# Designing an antibody Fv against a Streptomyces PucR family transcriptional regulator

Target sequence: MSAVDEQAAAPTAPAAEDPIDVGTIEATIAAALRSGTSSMHAGEIVDLERMLRGHIALLLPSARQAAERLWRGGIDWHRRTARLDGIERQTRQGLGDSTFSGLVQVQLLARDCLWLLDEYTMRVAP

Starting Fv, numbered sequentially along each chain: VH: QVQLVQSGAEVKKPGSSVKVSCKASGYTFTSYLLHWVRQAPGQGLEWMGWIFAGNGQTQYNEKFKGRVTITADKSTSTAYMELSSLRSEDTAVYYCARGLTTFRYWGQGTTVTVSS VL: DIQMTQSPSSLSASVGDRVTITCKASQNVDDMVAWYQQKPGKAPKSLISSASNLRSGVPSRFSGSGSGTDFTLTISSLQPEDFATYFCQQSLNPLSTFGQGTKVEIK

The predicted pose of the binder on its target:
Amino acid sequence: MSAVDEQAAAPTAPAAEDPIDVGTIEATIAAALRSGTSSMHAGEIVDLERMLRGHIALLLPSARQAAERLWRGGIDWHRRTARLDGIERQTRQGLGDSTFSGLVQVQLLARDCLWLLDEYTMRVAP
Amino acid sequence: QVQLVQSGAEVKKPGSSVKVSCKASGYTFTSYLLHWVRQAPGQGLEWMGWIFAGNGQTQYNEKFKGRVTITADKSTSTAYMELSSLRSEDTAVYYCARGLTTFRYWGQGTTVTVSS
Amino acid sequence: DIQMTQSPSSLSASVGDRVTITCKASQNVDDMVAWYQQKPGKAPKSLISSASNLRSGVPSRFSGSGSGTDFTLTISSLQPEDFATYFCQQSLNPLSTFGQGTKVEIK
Repeated sequence: MSAVDEQAAAPTAPAAEDPIDVGTIEATIAAALRSGTSSMHAGEIVDLERMLRGHIALLLPSARQAAERLWRGGIDWHRRTARLDGIERQTRQGLGDSTFSGLVQVQLLARDCLWLLDEYTMRVAP
Repeated sequence: QVQLVQSGAEVKKPGSSVKVSCKASGYTFTSYLLHWVRQAPGQGLEWMGWIFAGNGQTQYNEKFKGRVTITADKSTSTAYMELSSLRSEDTAVYYCARGLTTFRYWGQGTTVTVSS
Repeated sequence: DIQMTQSPSSLSASVGDRVTITCKASQNVDDMVAWYQQKPGKAPKSLISSASNLRSGVPSRFSGSGSGTDFTLTISSLQPEDFATYFCQQSLNPLSTFGQGTKVEIK
């Protein structure tokens, strides 16, 4: 028992910042917005909501940081800050705190995620 | 540099099929959606569908459902759009484009002429 | 499903003129509108995303505004290279739809 190094020096946790998989986020958004004219079962709605919240959580900090570099007296700072505040409010609404149907909530999260992704890609691929 | 290079012009008869290729370079092909958009002479742009080469997922404009098939070959970084049961109103320039909300990168276009 | 209607379909203008092109969506698209420039025989070129975000490398004389259903593209002082056809696009959902185009011609 004691002769083996039981501390398998597990590799350090994976890099904290994996590359953003833009295509996966795009596909999630497309799936969520396609549902506007077709019925979706409850399991699919829950899965999409969970994925969209994760994508927003991934994108939001860098969008917030980029907005903080703008001049606070400018229209761009005010517009972006207001949109980011709205996105944070939307993502903090739990299922129990909303009167939205699950489908409506998924579509709202998808619109937020789409805006964040567009902003991200404009910055990293000027 | 991101580049999308399409196959050459085609002349087709009604009822036949056409398959247009789009070879991507300058980015990770499997990490972005690729769209197909067409433009009839003197007309606006019409979105046809997209493919995510990373997993093969597609979505089509219902106008073309049943006639359009979009595929991708990861080993050559090439997407394909096949349109079947061609009609004269399918005469257009066909573009591939990368993006979701804004199509920042476009192929040079492929003219498909359908004439009897 | 979401229709984009541009006006005018064409206009004639002189170098130095202020040009405004409008685009109306059949339903609310938030700020998810893009604008493109297309010259004959060439693919469209992206100018603006999310109604007002100018793409890097696009001259500052181009600007966009609007939200909801009514959107505008403005060229503050028209230059010779700006004679082209301009398209709006709703990008709220993956079934992207485009306006029919506005041809800007030399007067």

All structures and effects here come from a structural model: they are plausible predictions, unverified by experiment.

## The rim and the target's C-terminal tail

Problem: How does a mutant with VH Tyr105Ser in CDR-H3 and VL Ser52Thr in CDR-L2 compare with its parent, the starting design?

Solution: It is a poorer predicted binder. In the parent, VH Tyr105 grazes target Ala125 and VL Ser52 hydrogen-bonds to target Arg79. The mutant cannot be placed reliably, so neither swap can be singled out.

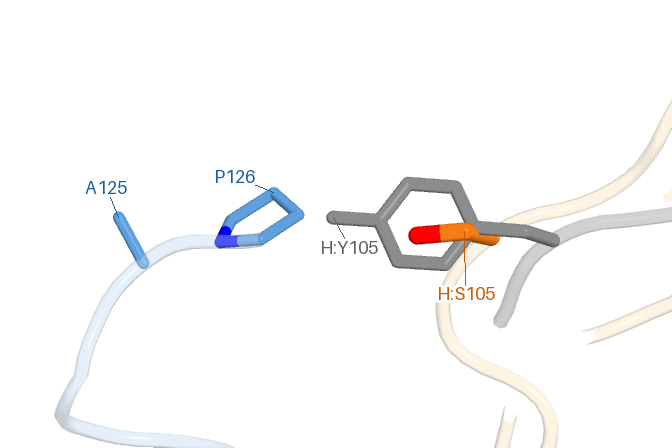
VH Tyr105Ser near target Ala125 and Pro126, with the old side chain gray, the new one orange and target residues blue. Dashes in these pictures mark polar contacts in a single prediction; the text goes by what most predictions agree on, which may be fewer bonds.

Problem: What does VH Arg104His do in CDR-H3?

Solution: Predicted affinity is lower. The parent's arginine hydrogen-bonds to the backbone of target Ala125. A shorter histidine may not reach, though the mutant's placement is too uncertain to tell.

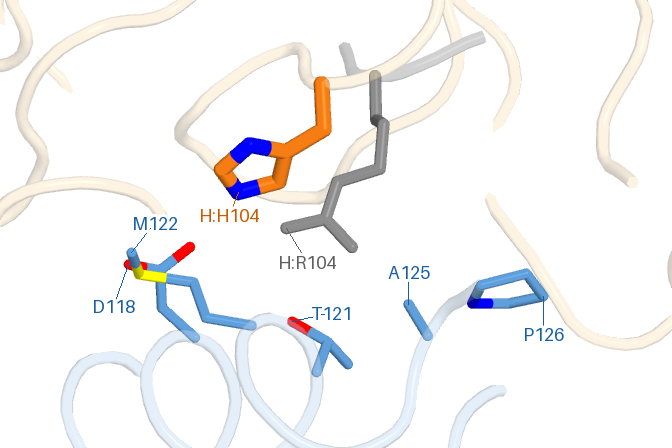
VH Arg104His with target Asp118, Thr121, Met122, Ala125 and Pro126.

## The two helical faces

Problem: What follows from VL Met32Phe/Leu92Phe, in CDR-L1 and CDR-L3?

Solution: The mutant is predicted to bind far better and becomes the parent. VL Phe32 keeps methionine's packing on target Leu114 and Trp115 and adds Arg111. VL Phe92 lies against that arginine as leucine did, and now hydrogen-bonds to it through the backbone. Flat rings plausibly suit these broad side chains, although the two swaps share the credit.

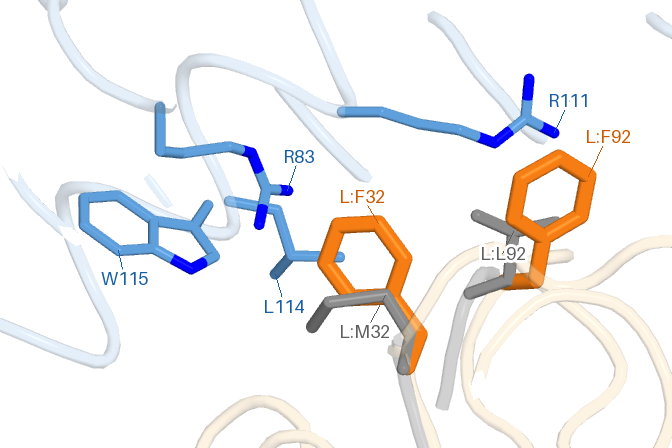
VL Met32Phe/Leu92Phe with target Arg111, Leu114 and Trp115, the old binder laid onto the new pose.

Problem: How does VH Leu33Phe fare in CDR-H1?

Solution: It is expected to be a much weaker binder. The ring keeps leucine's packing and backbone hydrogen bond with target Glu26, and trades Gly23 for Ala30. VH Trp50 loses target Ala27 and Ala30, and VH Phe52 loses Thr24, suggesting that the added bulk crowds out its neighbours.

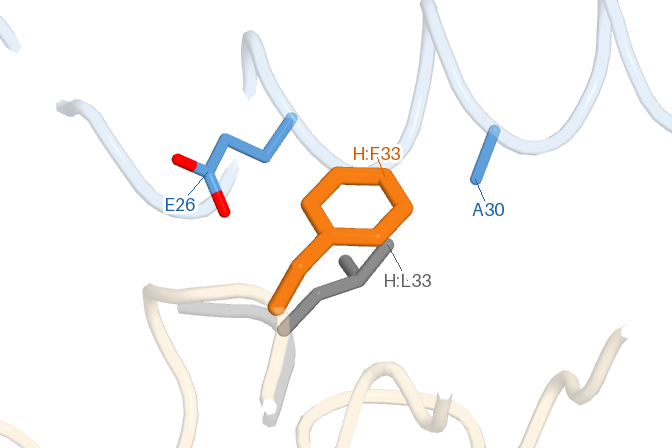
VH Leu33Phe with target Glu26 and Ala30, the old binder laid onto the new pose.

Problem: What about VH Leu100Met/Tyr105Asp, both in CDR-H3?

Solution: Predicted affinity is about level, and the parent stays. VH Met100 still touches target Glu26 and Leu114, exchanging Leu117 and Asp118 for Ile29 and Ala30. VH Asp105 gives up tyrosine's packing on target Pro126. The swaps could each be neutral or could cancel.

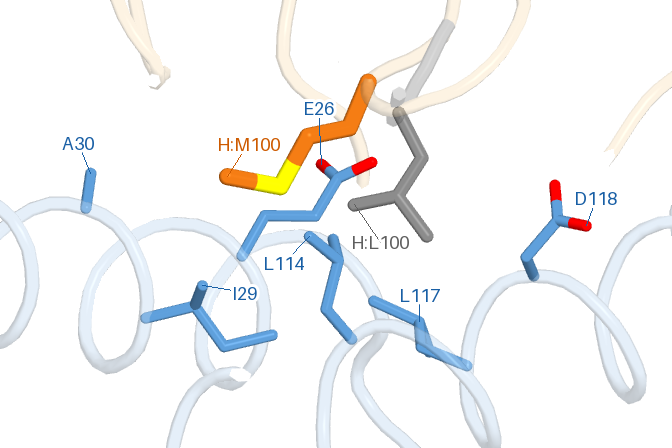
VH Leu100Met among target Glu26, Ile29, Ala30, Leu114, Leu117 and Asp118.

Problem: Where does VH Tyr32His/VL Phe92Ile, in CDR-H1 and CDR-L3, leave the design?

Solution: It comes out behind in the prediction. VH His32 rests on target Val22 as tyrosine did. VL Ile92 still meets target Arg111 but lacks the backbone hydrogen bond, and VH contacts with target Gly23, Thr24 and Ala27 fall away. Either swap could be responsible.

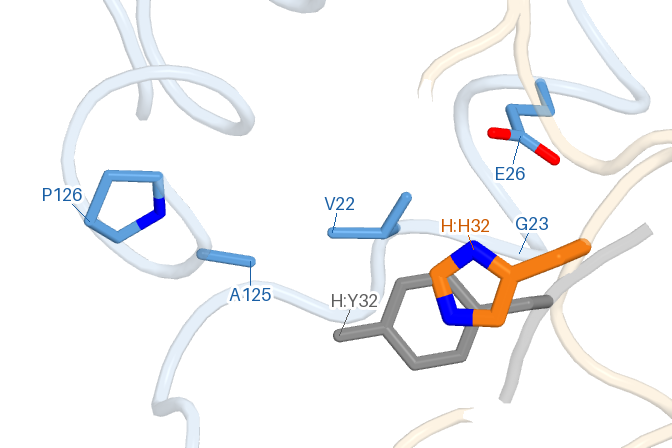
VH Tyr32His near target Val22, Gly23 and Glu26.

Problem: What happens with VL Phe32Leu/Asn53Arg, in CDR-L1 and CDR-L2?

Solution: This is a poorer predicted binder. VL Leu32 keeps target Leu114 but loses Arg111 and Trp115. VL Arg53 retains asparagine's contact with target Met122 while bringing a positive charge close to Arg80. Lost packing and repulsion may both contribute.

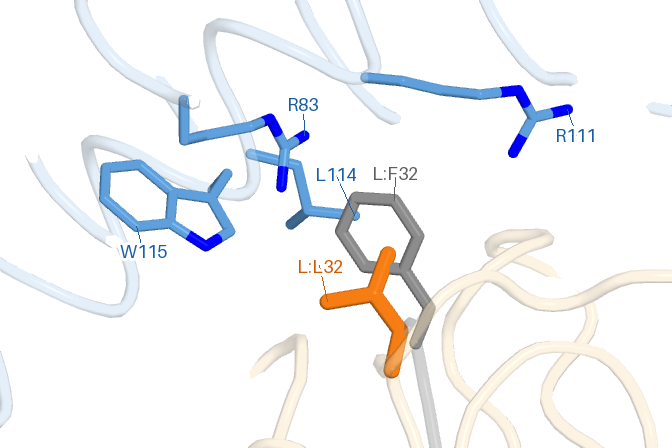
VL Phe32Leu with target Arg83, Arg111, Leu114 and Trp115.

## Around target Glu26 and Trp115

Problem: How does the model respond to VH Leu33His?

Solution: Predicted affinity is higher, and this mutant becomes the parent. Leucine packed against target Gly23 and Glu26, with a backbone hydrogen bond to the latter; histidine only brushes Glu26, Ala27 and Ala30. The Fv shifts, letting VH Gln57 hydrogen-bond to target Arg34 while other contacts come and go. A compact polar ring may suit the acidic Glu26, but its own contacts do not explain the gain.

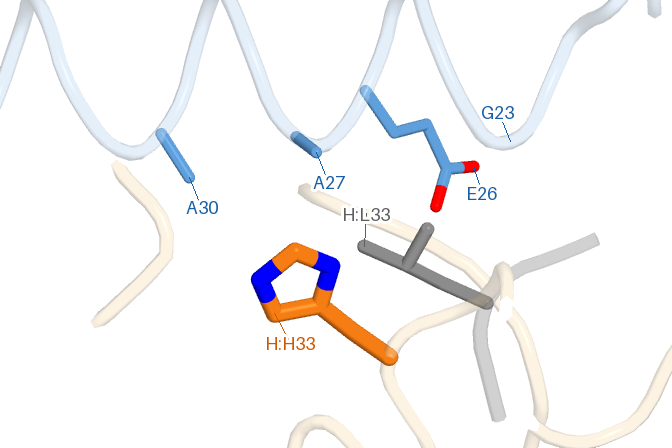
VH Leu33His with target Gly23, Glu26, Ala27 and Ala30.

Problem: What comes of VH Ser31Asn/Leu100Phe, in CDR-H1 and CDR-H3?

Solution: The mutant falls far behind in the prediction. VH Asn31 forms a backbone hydrogen bond with target Gly23, which serine only grazed. VH Phe100 adds target Leu114 to leucine's Glu26 and Ile29. However, VH Gln57 loses target Arg34 and VL Phe32 loses Trp115. A bulky central ring may disturb both sides, though its effect is not isolated.

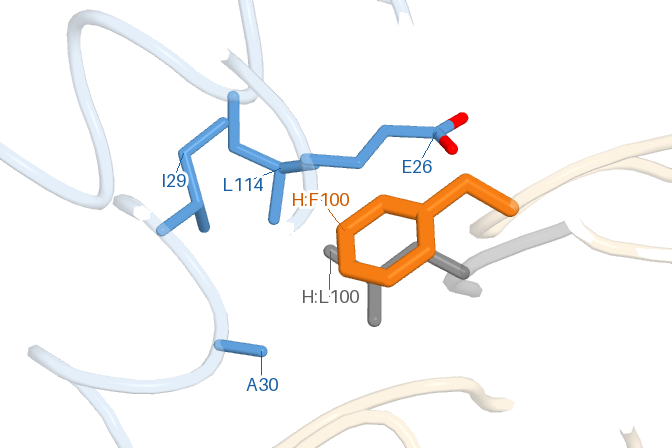
VH Leu100Phe with target Glu26, Ile29, Ala30 and Leu114.

Problem: How does VH Tyr32Trp/VL Ser50Lys, in CDR-H1 and CDR-L2, compare?

Solution: It is predicted to bind far worse. VL Ser50 simply rested on target Trp115; lysine adds a hydrogen bond to its backbone and salt bridges to Asp118 and Glu119. But the Fv moves, and VH Trp32 sits on target Thr121 and Ala125, away from tyrosine's Val22 and Gly23. The new charge pairs apparently cannot compensate for an altered fit.

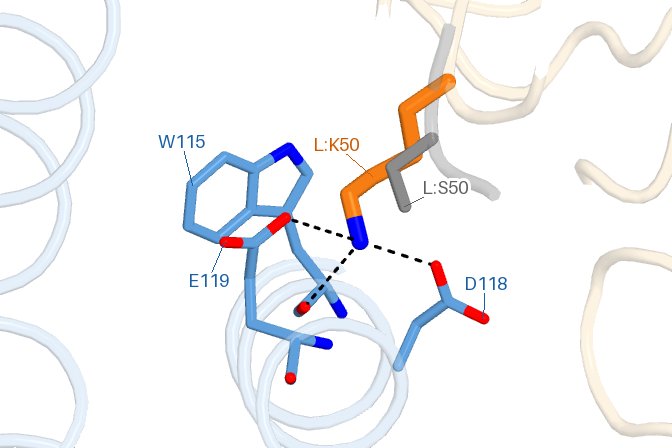
VL Ser50Lys with target Trp115, Asp118 and Glu119.

Problem: What does VL Phe92Ile do alone?

Solution: A weaker binder is expected. Isoleucine stays against target Arg111 but loses the backbone hydrogen bond, and VL Phe32 slips off target Trp115. New polar contacts from VH Arg104 and VL Asn93 do not make up the difference. The ring at VL 92 may help position its aromatic neighbour.

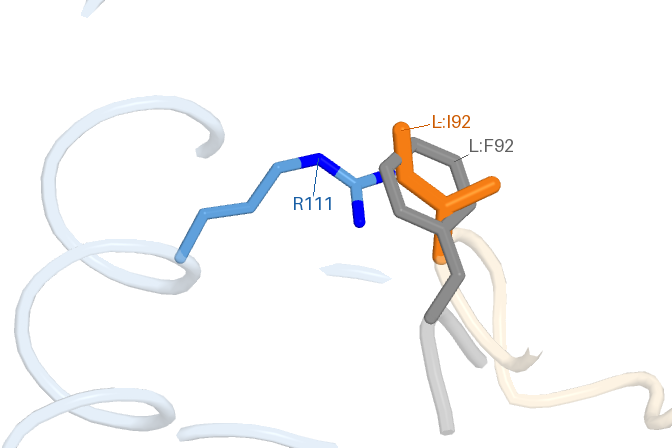
VL Phe92Ile beside target Arg111.

Problem: What is the effect of VH His33Gln?

Solution: Predicted affinity is much lower. Glutamine makes a backbone hydrogen bond to target Glu26, which histidine only brushed, but VH Tyr32, Gln57 and Leu100 lose target Gly23, Arg34 and Ile29, respectively. Since leucine and phenylalanine also trail histidine, the position seems to need its particular combination of shape and polarity.

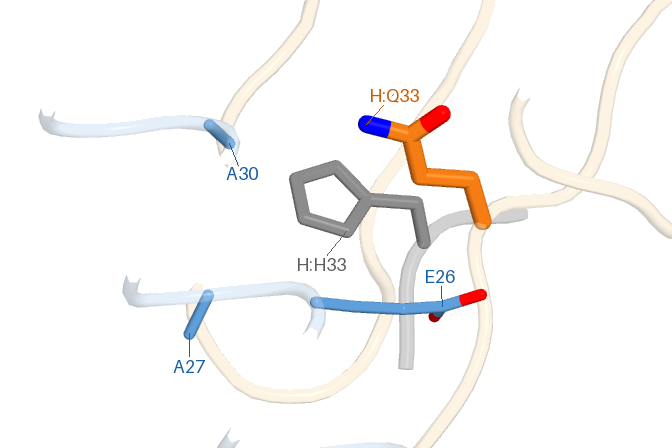
VH His33Gln with target Glu26, Ala27 and Ala30.

## From target Arg34 across to Arg111

Problem: What do VH Gln57Asp/VL Pro94Leu, in CDR-H2 and CDR-L3, do together?

Solution: They give a better predicted binder, which becomes the parent. VH Asp57 turns glutamine's hydrogen bond with target Arg34 into a salt bridge. VL Leu94 covers the hydrophobic target Ala30, Leu33 and Leu114, where proline just grazed Leu33. VH His33 also now hydrogen-bonds to target Glu26. Both swaps suit their surroundings, and their shares are unknown.

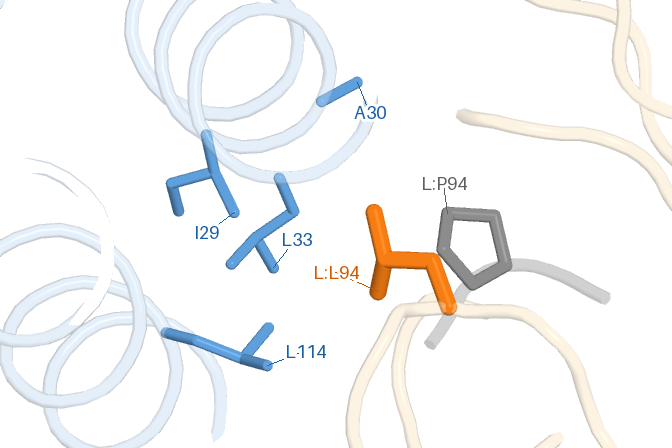
VL Pro94Leu with target Ile29, Ala30, Leu33 and Leu114.

Problem: How does VH Tyr32His fare alone?

Solution: It is predicted to bind about as well, so the parent is kept. Packing on target Val22 gives way to a hydrogen bond with Glu26, while contacts around target Pro126 rearrange. This suggests that VL Phe92Ile caused the earlier pair's decline, though the parent differed then.

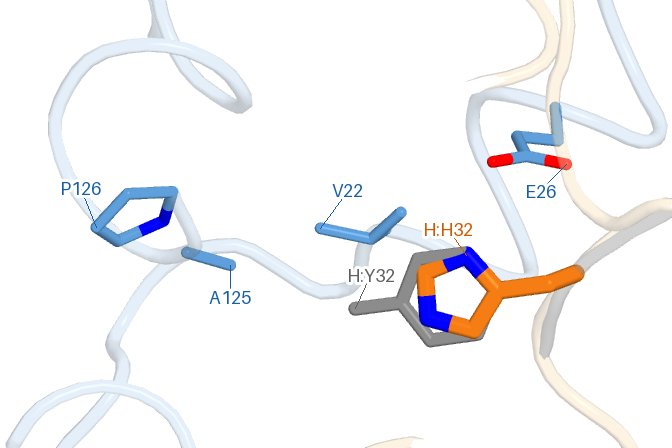
VH Tyr32His with target Val22, Glu26, Ala125 and Pro126.

Problem: What results from VL Phe32Leu/Phe92Leu?

Solution: The mutant comes out behind in the prediction. Both rings lay against target Arg111, with VL Phe32 also covering Leu114 and Trp115. VL Leu32 only skims Arg111 and Leu114, and VL Leu92 makes no lasting contact. Hydrophobicity alone seems insufficient here without the rings' reach and flat surface.

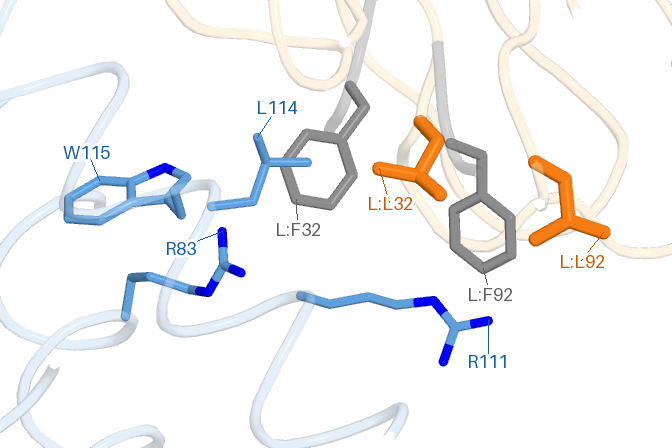
VL Phe32Leu/Phe92Leu with target Arg83, Arg111, Leu114 and Trp115.

## The whole interface

The best design carries VH Leu33His/Gln57Asp and VL Met32Phe/Leu92Phe/Pro94Leu. It is a far better predicted binder than the starting Fv, with a confidently modelled interface.

Final sequence: VH: QVQLVQSGAEVKKPGSSVKVSCKASGYTFTSYHLHWVRQAPGQGLEWMGWIFAGNGDTQYNEKFKGRVTITADKSTSTAYMELSSLRSEDTAVYYCARGLTTFRYWGQGTTVTVSS VL: DIQMTQSPSSLSASVGDRVTITCKASQNVDDFVAWYQQKPGKAPKSLISSASNLRSGVPSRFSGSGSGTDFTLTISSLQPEDFATYFCQQSFNLLSTFGQGTKVEIK

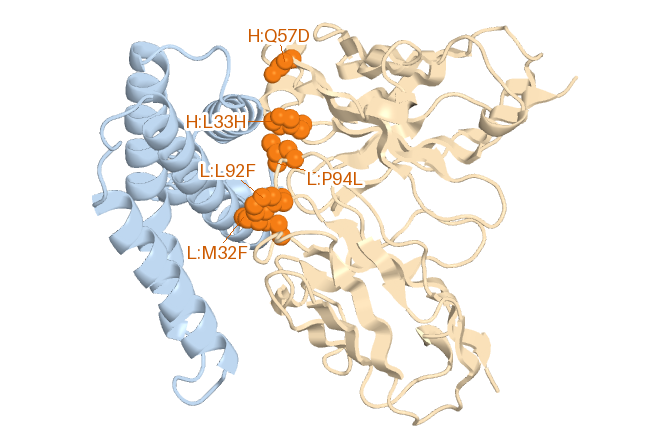
The final complex, with the target pale blue, the binder pale orange and side chains that differ from the start as orange spheres.

The predictions favor phenylalanines at VL 32 and 92 over the target's Arg111, Leu114 and Trp115 patch, and histidine at VH 33 beside target Glu26. They also favor, as a pair, an acid at VH 57 facing target Arg34 and leucine at VL 94 on target Ala30, Leu33 and Leu114. VH Arg104 is worth keeping for its reach to the target's tail, while VH 32 accepts tyrosine or histidine.

They disfavor smaller aliphatic side chains in place of the VL rings, and phenylalanine or glutamine at VH 33. On the weaker evidence of paired swaps, they also disfavor large rings at VH 100, tryptophan at VH 32, and positive charges at VL 50 or 53. Throughout, a new contact counts for less than how the whole Fv settles across the target's helices.